A minibinder for an actinomycete sigma-E family factor

The target is an RNA polymerase sigma-70 factor of the sigma-E family from Actinomycetes, possibly just one domain of it.

Target sequence: MNRHDGFREFVLARQQALMRTAYLLVGDAHLAEDLLQSVLARVVGHWPKLSRDGGNPEAYTRKALVNQYISWRRRPRPESPSADPPERGSSSEEATLDRIVLHQALAKLTRKQRAVIVLRFWEDLTEAQTADALGCSIGNVKSQTHHALARLRALAPELSDLHIEEVAR

Starting binder sequence: MSREEIFREIERRARPQFREMRREFREILDDDELSDEEKEEAIFRIIKRFLQILVLLYEAEERARR

Modelled complex:
């Protein structure tokens, strides 16, 4: 069947980038896979339109991923699912403490705050591009960015002090 | 030198690091020699570094605002 020509190639080429974004949004590998699979099922249904000239399947998929994450209010968020020390494969108490700090900080962000940070800094979108993807104003993007960063600073002061020598140079 | 110049310099330095982190993240996911637990640990280190840089940006922005 040629209706989906190029879709499999698109998934193979972009799957890992999309998985990275999903992982940053949900904080759990299994939920990230669920989110991505749900979005890809929608993308395949729109594939003939997305694969035509002028289509941008990567941008559509990224926008769908983020908006579906935000709308997942009915799904339970993992809250401290790894609060206990990890077993096997984990090496030290330092790694365990880092996981606790990471989970606590990310859990305190609203879904929109988390999405804005991921789009602005991980995906490298401008404030205008982020506003367009989220369907909100540029002012709202600026406000959400500021509030999210302030929360990270307040909840994880250890992040600012111990291991940030490379960027300060 | 103004506070705004300090903020922009830190932001300018941070963008290439975010690009490098995306590349590293991709390499971890592509590495079939790593167990799921080893990938998770490496990914946590990348996410921690990402958050550390974001906190630095916040502190620079706050200084620029003052």
């Amino acid at each position: 069947m040629n209706r989906h020509d190029g879709f499999r190639e698109f998934v193979l080429a972009r799957q890992q980038a999309l998985m990275r974004t999903a992982y940053l949004l949900v904080g759990d590998a299994h939920l990230a896979e669920d989110l991505l699979q749900s979005v890809l099922a929608r993308v395949v249904g729109h594939w003939p339109k997305l694969s035509r000239d002028g289509g941008n399947p990567e941008a559509y998929t990224r926008k769908a991923l983020v908006n579906q994450y935000i709308s997942w209010r009915r799904r339970p968020r993992p809250e401290s699912p790894s609060a206990d020390p990890p077993e096997r494969g984990s090496s030290s108490e330092e790694a365990t403490l880092d996981r606790i700090v990471l989970h606590q900080a990310l859990a305190k962000l609203t879904r929109k705050q988390r999405a804005v940070i991921v789009l602005r800094f991980w995906e490298d979108l401008t404030e205008a591009q982020t506003a367009d993807a989220l369907g909100c104003s540029i002012g709202n993007v600026k406000s959400q960015t500021h509030h999210a960063l302030a929360r990270l600073r307040a909840l994880a002061p250890e992040l600012s002090d111990l291991h940030i020598e490379e960027v300060a140079r | 030198m103004s506070r705004e110049e300090i903020f922009r310099e830190i932001e300018r330095r941070a963008r290439p690091q975010f690009r490098e982190m995306r590349r590293e993240f991709r390499e971890i996911l592509d590495d079939d020699e790593l167990s799921d637990e080893e990938k998770e640990e490496a990914i946590f280190r990348i996410i921690k570094r990402f958050l550390q840089i974001l906190v630095l940006l916040y502190e620079a922005e706050e200084r620029a605002r003052r």

Every structure here, and every gain, loss or neutral effect, is computed rather than measured.

The first design, F44Y/F50Y, changes the binder's second helix, where F44 lies against target R99 and L102, and F50 against target I117, F121 and W122. It scores far below the starting binder, which remains the baseline. No reliable pose emerges. A hydroxyl may be costly in the hydrophobic surroundings of F50, but either mutation could be responsible.

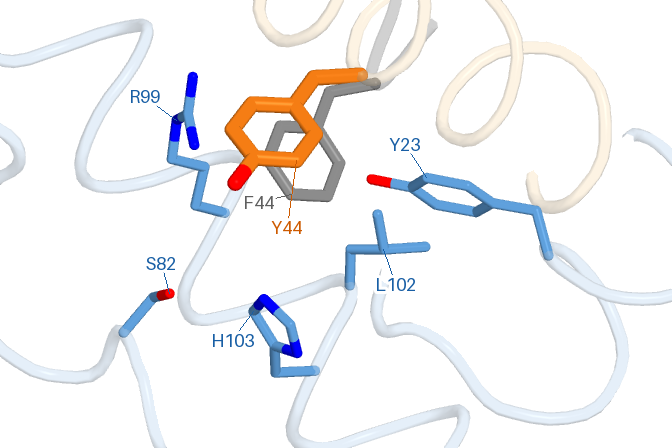
F44Y overlaid on the earlier pose near target Y23, R99, L102 and H103, with the old side chain gray, the new one orange and target residues blue. Each close-up shows one of several predicted models, with close polar atoms joined by dashes; the text goes by what most predictions agree on, which may be fewer bonds.

F18W/L54I alters two binder residues that meet target F121, with L54 also reaching target I117 and L149. The pair is predicted to be very damaging. The binder cannot be placed with confidence, perhaps because a larger ring or a beta-branched side chain fits poorly around F121.

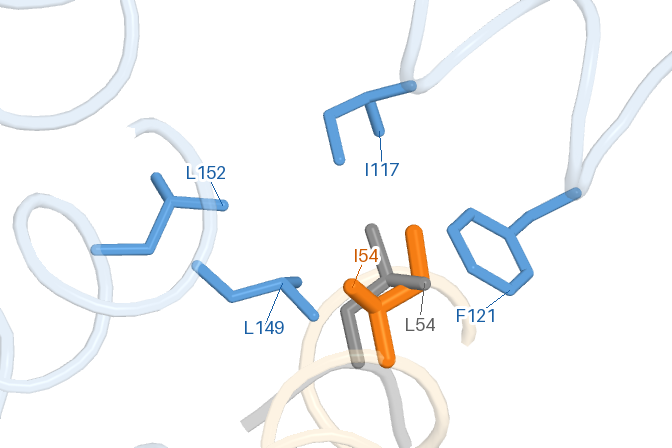
L54I beside target I117, F121, L149 and L152.

Y58F removes the hydroxyl from a binder ring resting on target L149, A150 and R153. It is predicted to be tolerated, with no gain, and the baseline stays. F58 keeps those contacts and adds target H146, suggesting that the ring matters more than its hydroxyl.

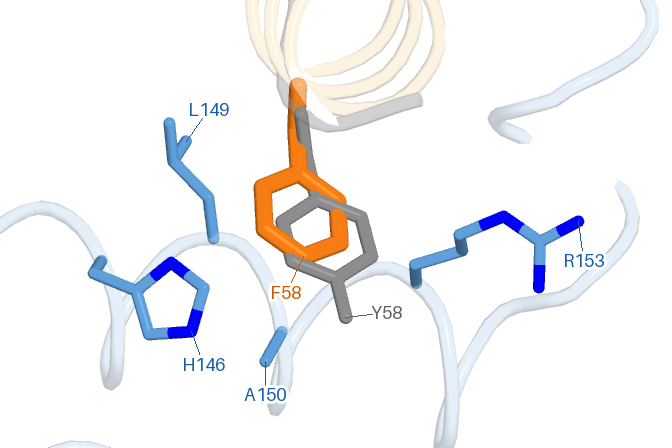
Y58F with target H146, L149, A150 and R153.

F18L/R22I/F44N/F50L replaces the binder phenylalanines described above, along with R22, which lies against target W122 and hydrogen-bonds to its backbone. The modelled interaction gets much weaker. There is no dependable pose, and the loss of so much aromatic surface is a plausible cause.

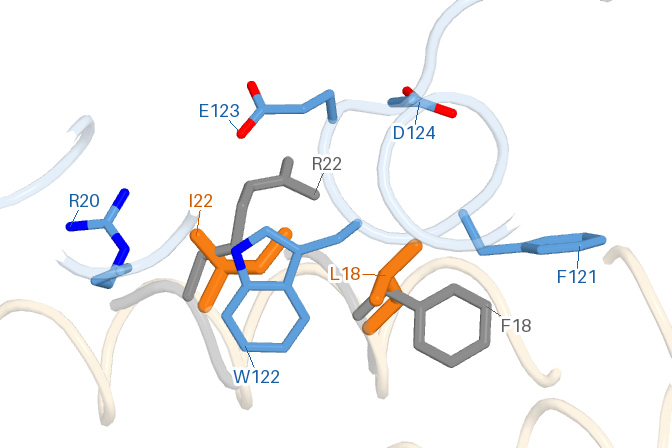
R22I and F18L overlaid on the earlier pose, near target R20, F121, W122 and D124.

In F25W/L56V, the binder's F25 sits among target R20, Y23 and W122, while its L56 contacts target I164 and V167. This design scores above the baseline and replaces it. W25 keeps the old partners and also reaches target L24, whereas V56 only grazes V167. The larger indole probably fills its site better, though neither mutation is tested alone.

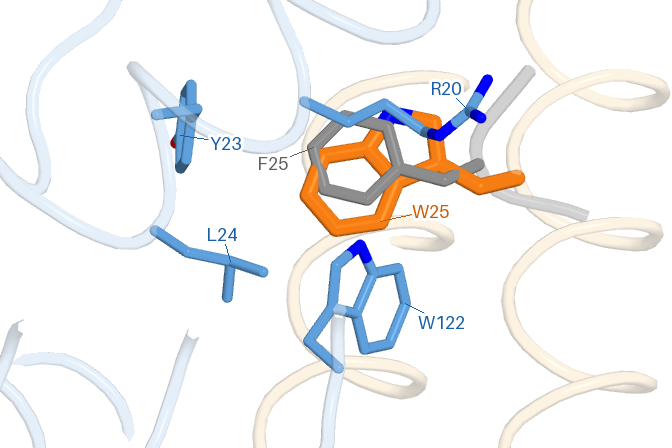
F25W among target R20, Y23, L24 and W122.

R15L/D30F/Q52M/R65K changes the binder's salt bridge to target D124 (R15), its hydrogen bond to Q16 (D30), its packing on L159 and L162 (Q52), and a faint contact with H146 (R65). The modelled interaction becomes far weaker. L15 hardly reaches D124, F30 merely rests on Q16, M52 keeps only L159, and K65 has no steady partner. Giving up the polar pairings may explain the drop.

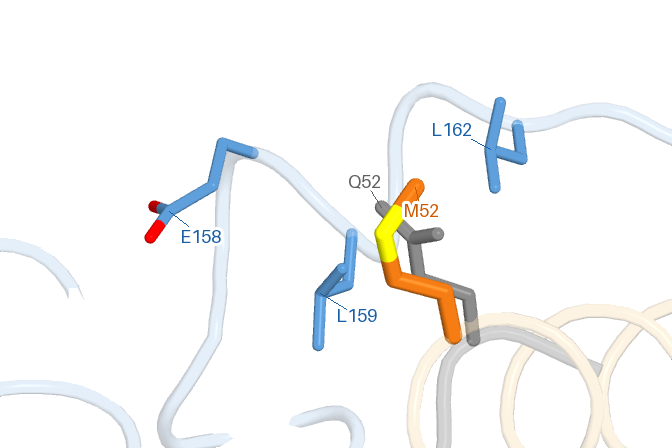
Q52M near target E158, L159 and L162.

R15A/R65Y revisits the binder arginines that pair with target D124 and brush target H146. It is predicted to be damaging. Neither new residue holds a steady contact, and a new salt bridge from binder E4 to target K142 does not rescue the design. Since R65 touches so little, losing R15 is the likelier cause.

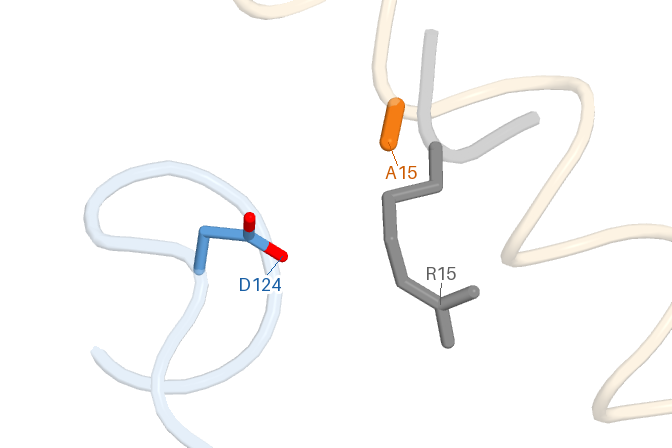
R15A opposite target D124.

In R22M/I46V/V55D/E62Y, binder R22 and I46 both contact target W122, V55 lies against target L152, R153 and L159, and E62 has no steady partner. The result scores well below the baseline. No trustworthy pose is found. Pressing an aspartate against leucines is a likely penalty, although the other mutations may contribute.

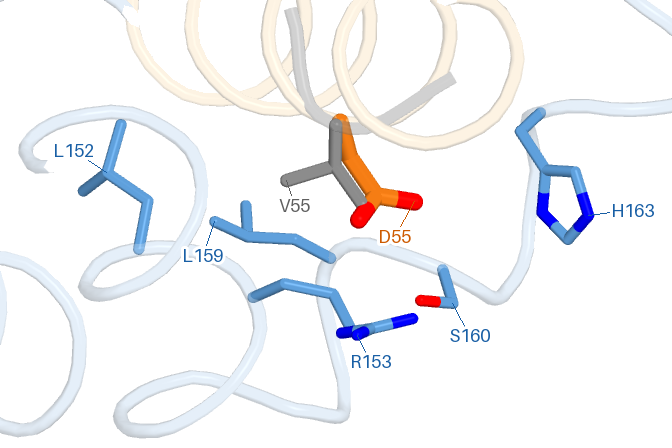
V55D overlaid on the earlier pose beside target L152, R153 and L159.

R15K/F18Y/R26F/E59L replaces binder residues that pair with target D124 (R15), rest on F121 (F18), skim Q16 and R20 (R26), and pair with R153 (E59). Together they are predicted to be highly damaging. K15 keeps its salt bridge, Y18 stays on F121 and F26 settles on Q16, but L59 can only lean on R153. That lost charge pair is one possible reason.

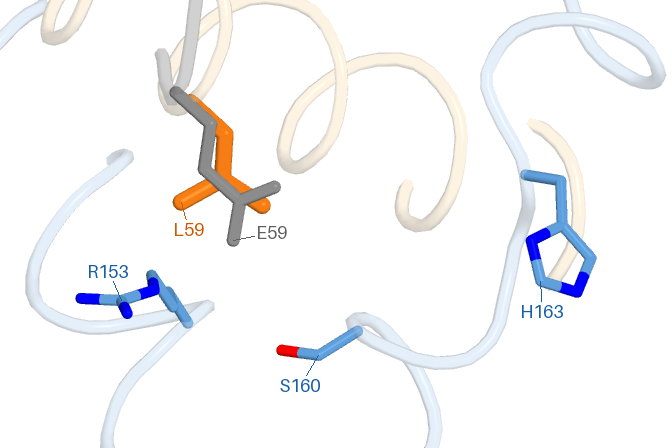
E59L with target R153, S160 and H163.

Q52F puts an aromatic ring where the binder's glutamine meets target L159 and L162. The modelled interaction gets weaker. F52 touches target L159, S160, H163 and V167, so the contacts do not explain the decline. Touching more of the target is no guarantee of a better design.

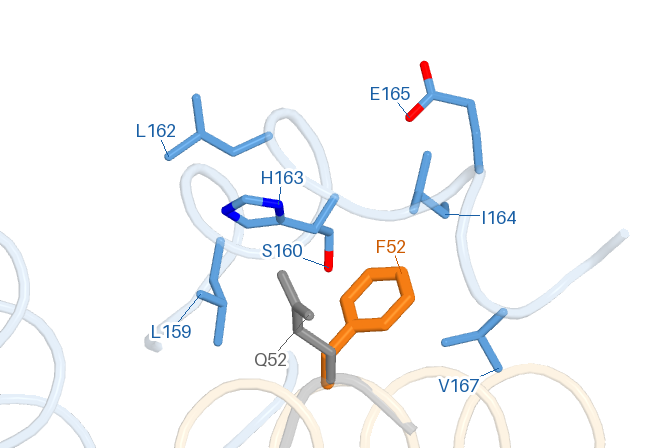
Q52F near target L159, S160, L162, H163 and V167.

M21L changes a residue on the binder's first helix that lies against target W122. It scores level with the baseline and is not adopted. L21 holds the same contact, consistent with either hydrophobic side chain suiting the indole.

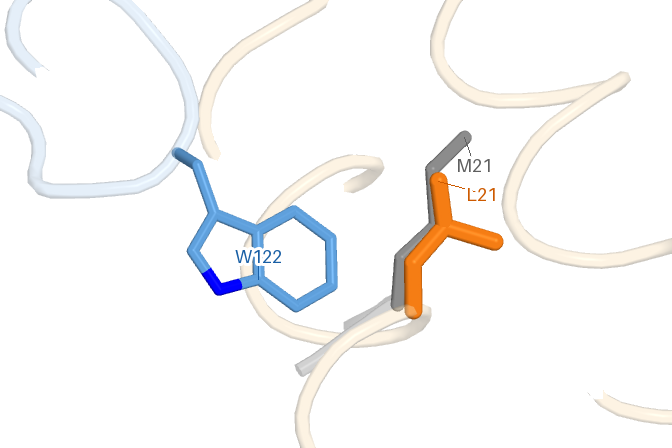
M21L against target W122.

L51R introduces a charge where the binder's leucine nestles among target L102, L106 and L159. On its own, it is predicted to be severely damaging. R51 touches target L102 and L152 but loses L106 and L159. With no salt bridge to compensate, the charge is probably expensive to bury among leucines.

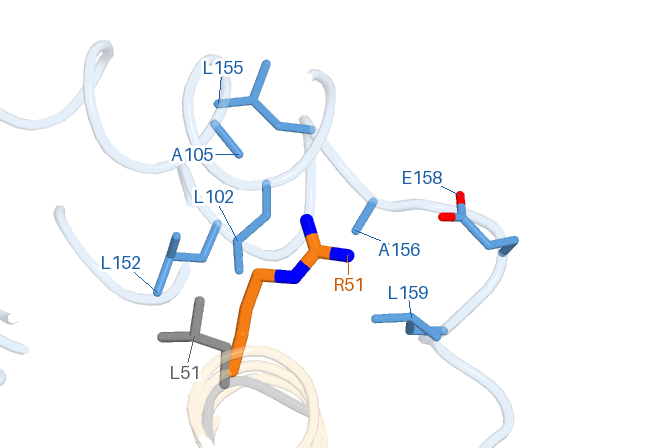
L51R surrounded by target L102, A105, L152 and L159.

I10V/F18Q alters binder I10, which just reaches target V167, and F18, which rests on target F121. The design scores below the baseline. Q18 hydrogen-bonds to the backbone of target W122, while binder V10 and E11 now contact F121. These seem a poor substitute for the phenylalanine ring, though its role is not isolated.

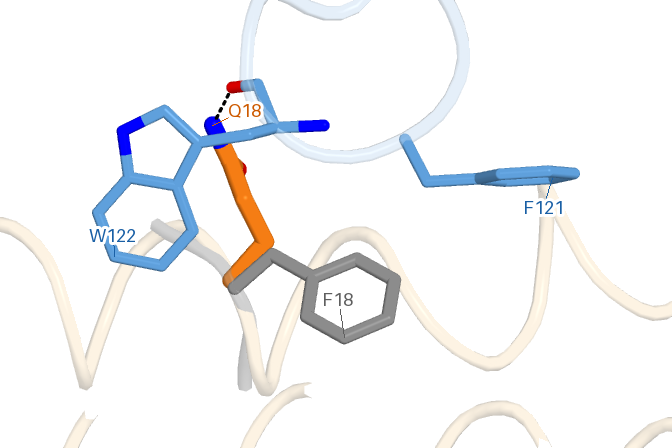
F18Q beside target F121 and W122.

R22E/F44Q/L51V/L57I changes binder residues that contact target W122 (R22), D98, R99 and L102 (F44), L102, L106 and L159 (L51), and F121 (L57). The combination is predicted to be advantageous and becomes the baseline. E22 gives up the backbone hydrogen bond but stays on W122 and forms a salt bridge with target R20. Q44 lightly touches target R99 and H103, V51 keeps L106, I57 keeps F121, and binder E40 gains a hydrogen bond to target Y23. The new charge pair may drive the gain, but no mutation can be credited alone. Evidently F44 is replaceable here, which casts more suspicion on the F50 mutations in earlier designs.

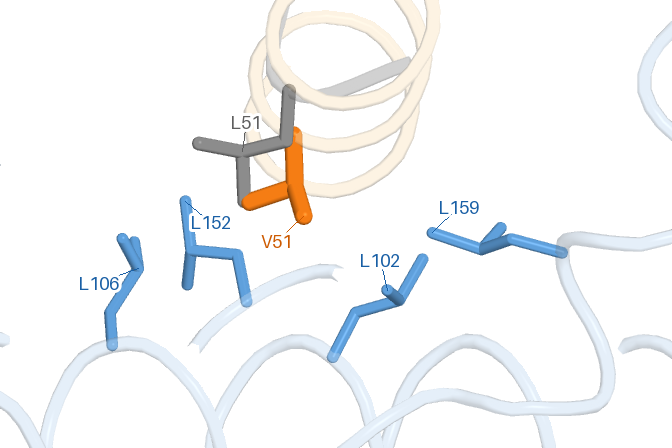
L51V with target L102, L106, L152 and L159.

In R13Y/W25D/Y58W/E61R, binder R13 contacts target V167, A168 and R169, hydrogen-bonding to the backbone there. W25 sits among target R20, Y23, L24 and W122, Y58 covers target L149, A150 and R153, and E61 grazes L149. The modelled interaction gets much weaker. The pose becomes uncertain, and swapping the well-packed tryptophan for a small acid is a prime suspect.

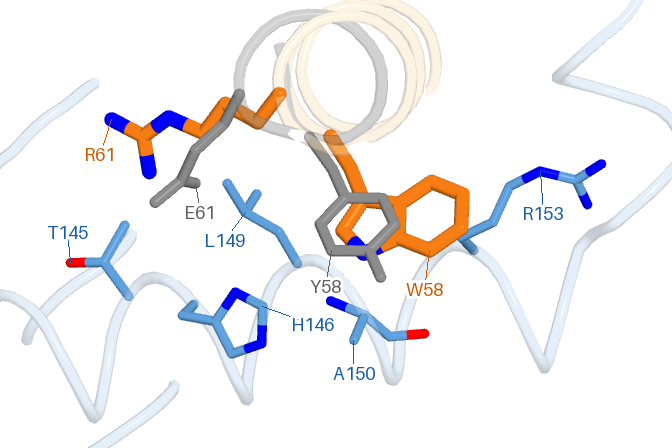
Y58W and E61R near target H146, L149, A150 and R153.

M21L is tried on the updated baseline, again replacing the binder methionine that meets target W122. This time it scores above the baseline and is kept. L21 still contacts W122, while binder E4 gains a salt bridge to target K142 and binder E11 reaches target F121. The local contact does not explain the gain, but the neighbouring R22E or the other adopted mutations may have changed how the helix sits.

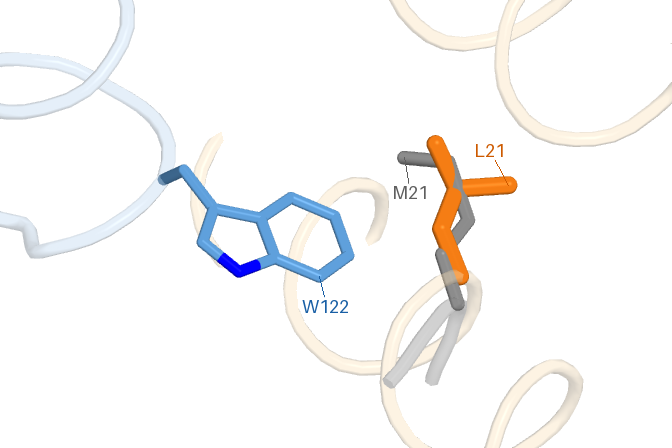
M21L next to target W122.

The best design overall carries M21L/R22E/F25W/F44Q/L51V/L56V/L57I. It scores far above the starting binder and has a confidently predicted interface.

Final binder sequence: MSREEIFREIERRARPQFRELEREWREILDDDELSDEEKEEAIQRIIKRFVQILVVIYEAEERARR

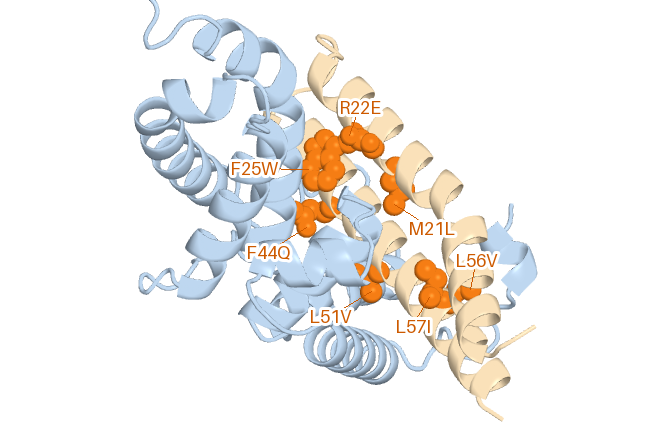
The final complex, with the target pale blue, the binder pale orange and side chains that differ from the start as orange spheres.

The predictions favor a binder that encloses target F121 and W122 with hydrophobic side chains, chiefly F18, L21, F50, L54 and I57, and places a large aromatic, W25, among target R20, Y23, L24 and W122. They favor small nonpolar residues at binder positions 51 and 55, facing the target's leucines, and either tyrosine or phenylalanine at 58. Around this core, the favored design pairs binder R15 with target D124, E22 with R20 and E59 with R153, while binder E40 and Q44 hydrogen-bond to target Y23.

The clearest things to avoid, by these predictions, are arginine at binder position 51 and phenylalanine at 52, each damaging alone. Acids at 25 or 55 and replacements of R15, F18, F50, L54 or E59 also look risky, although that evidence comes only from designs with several mutations.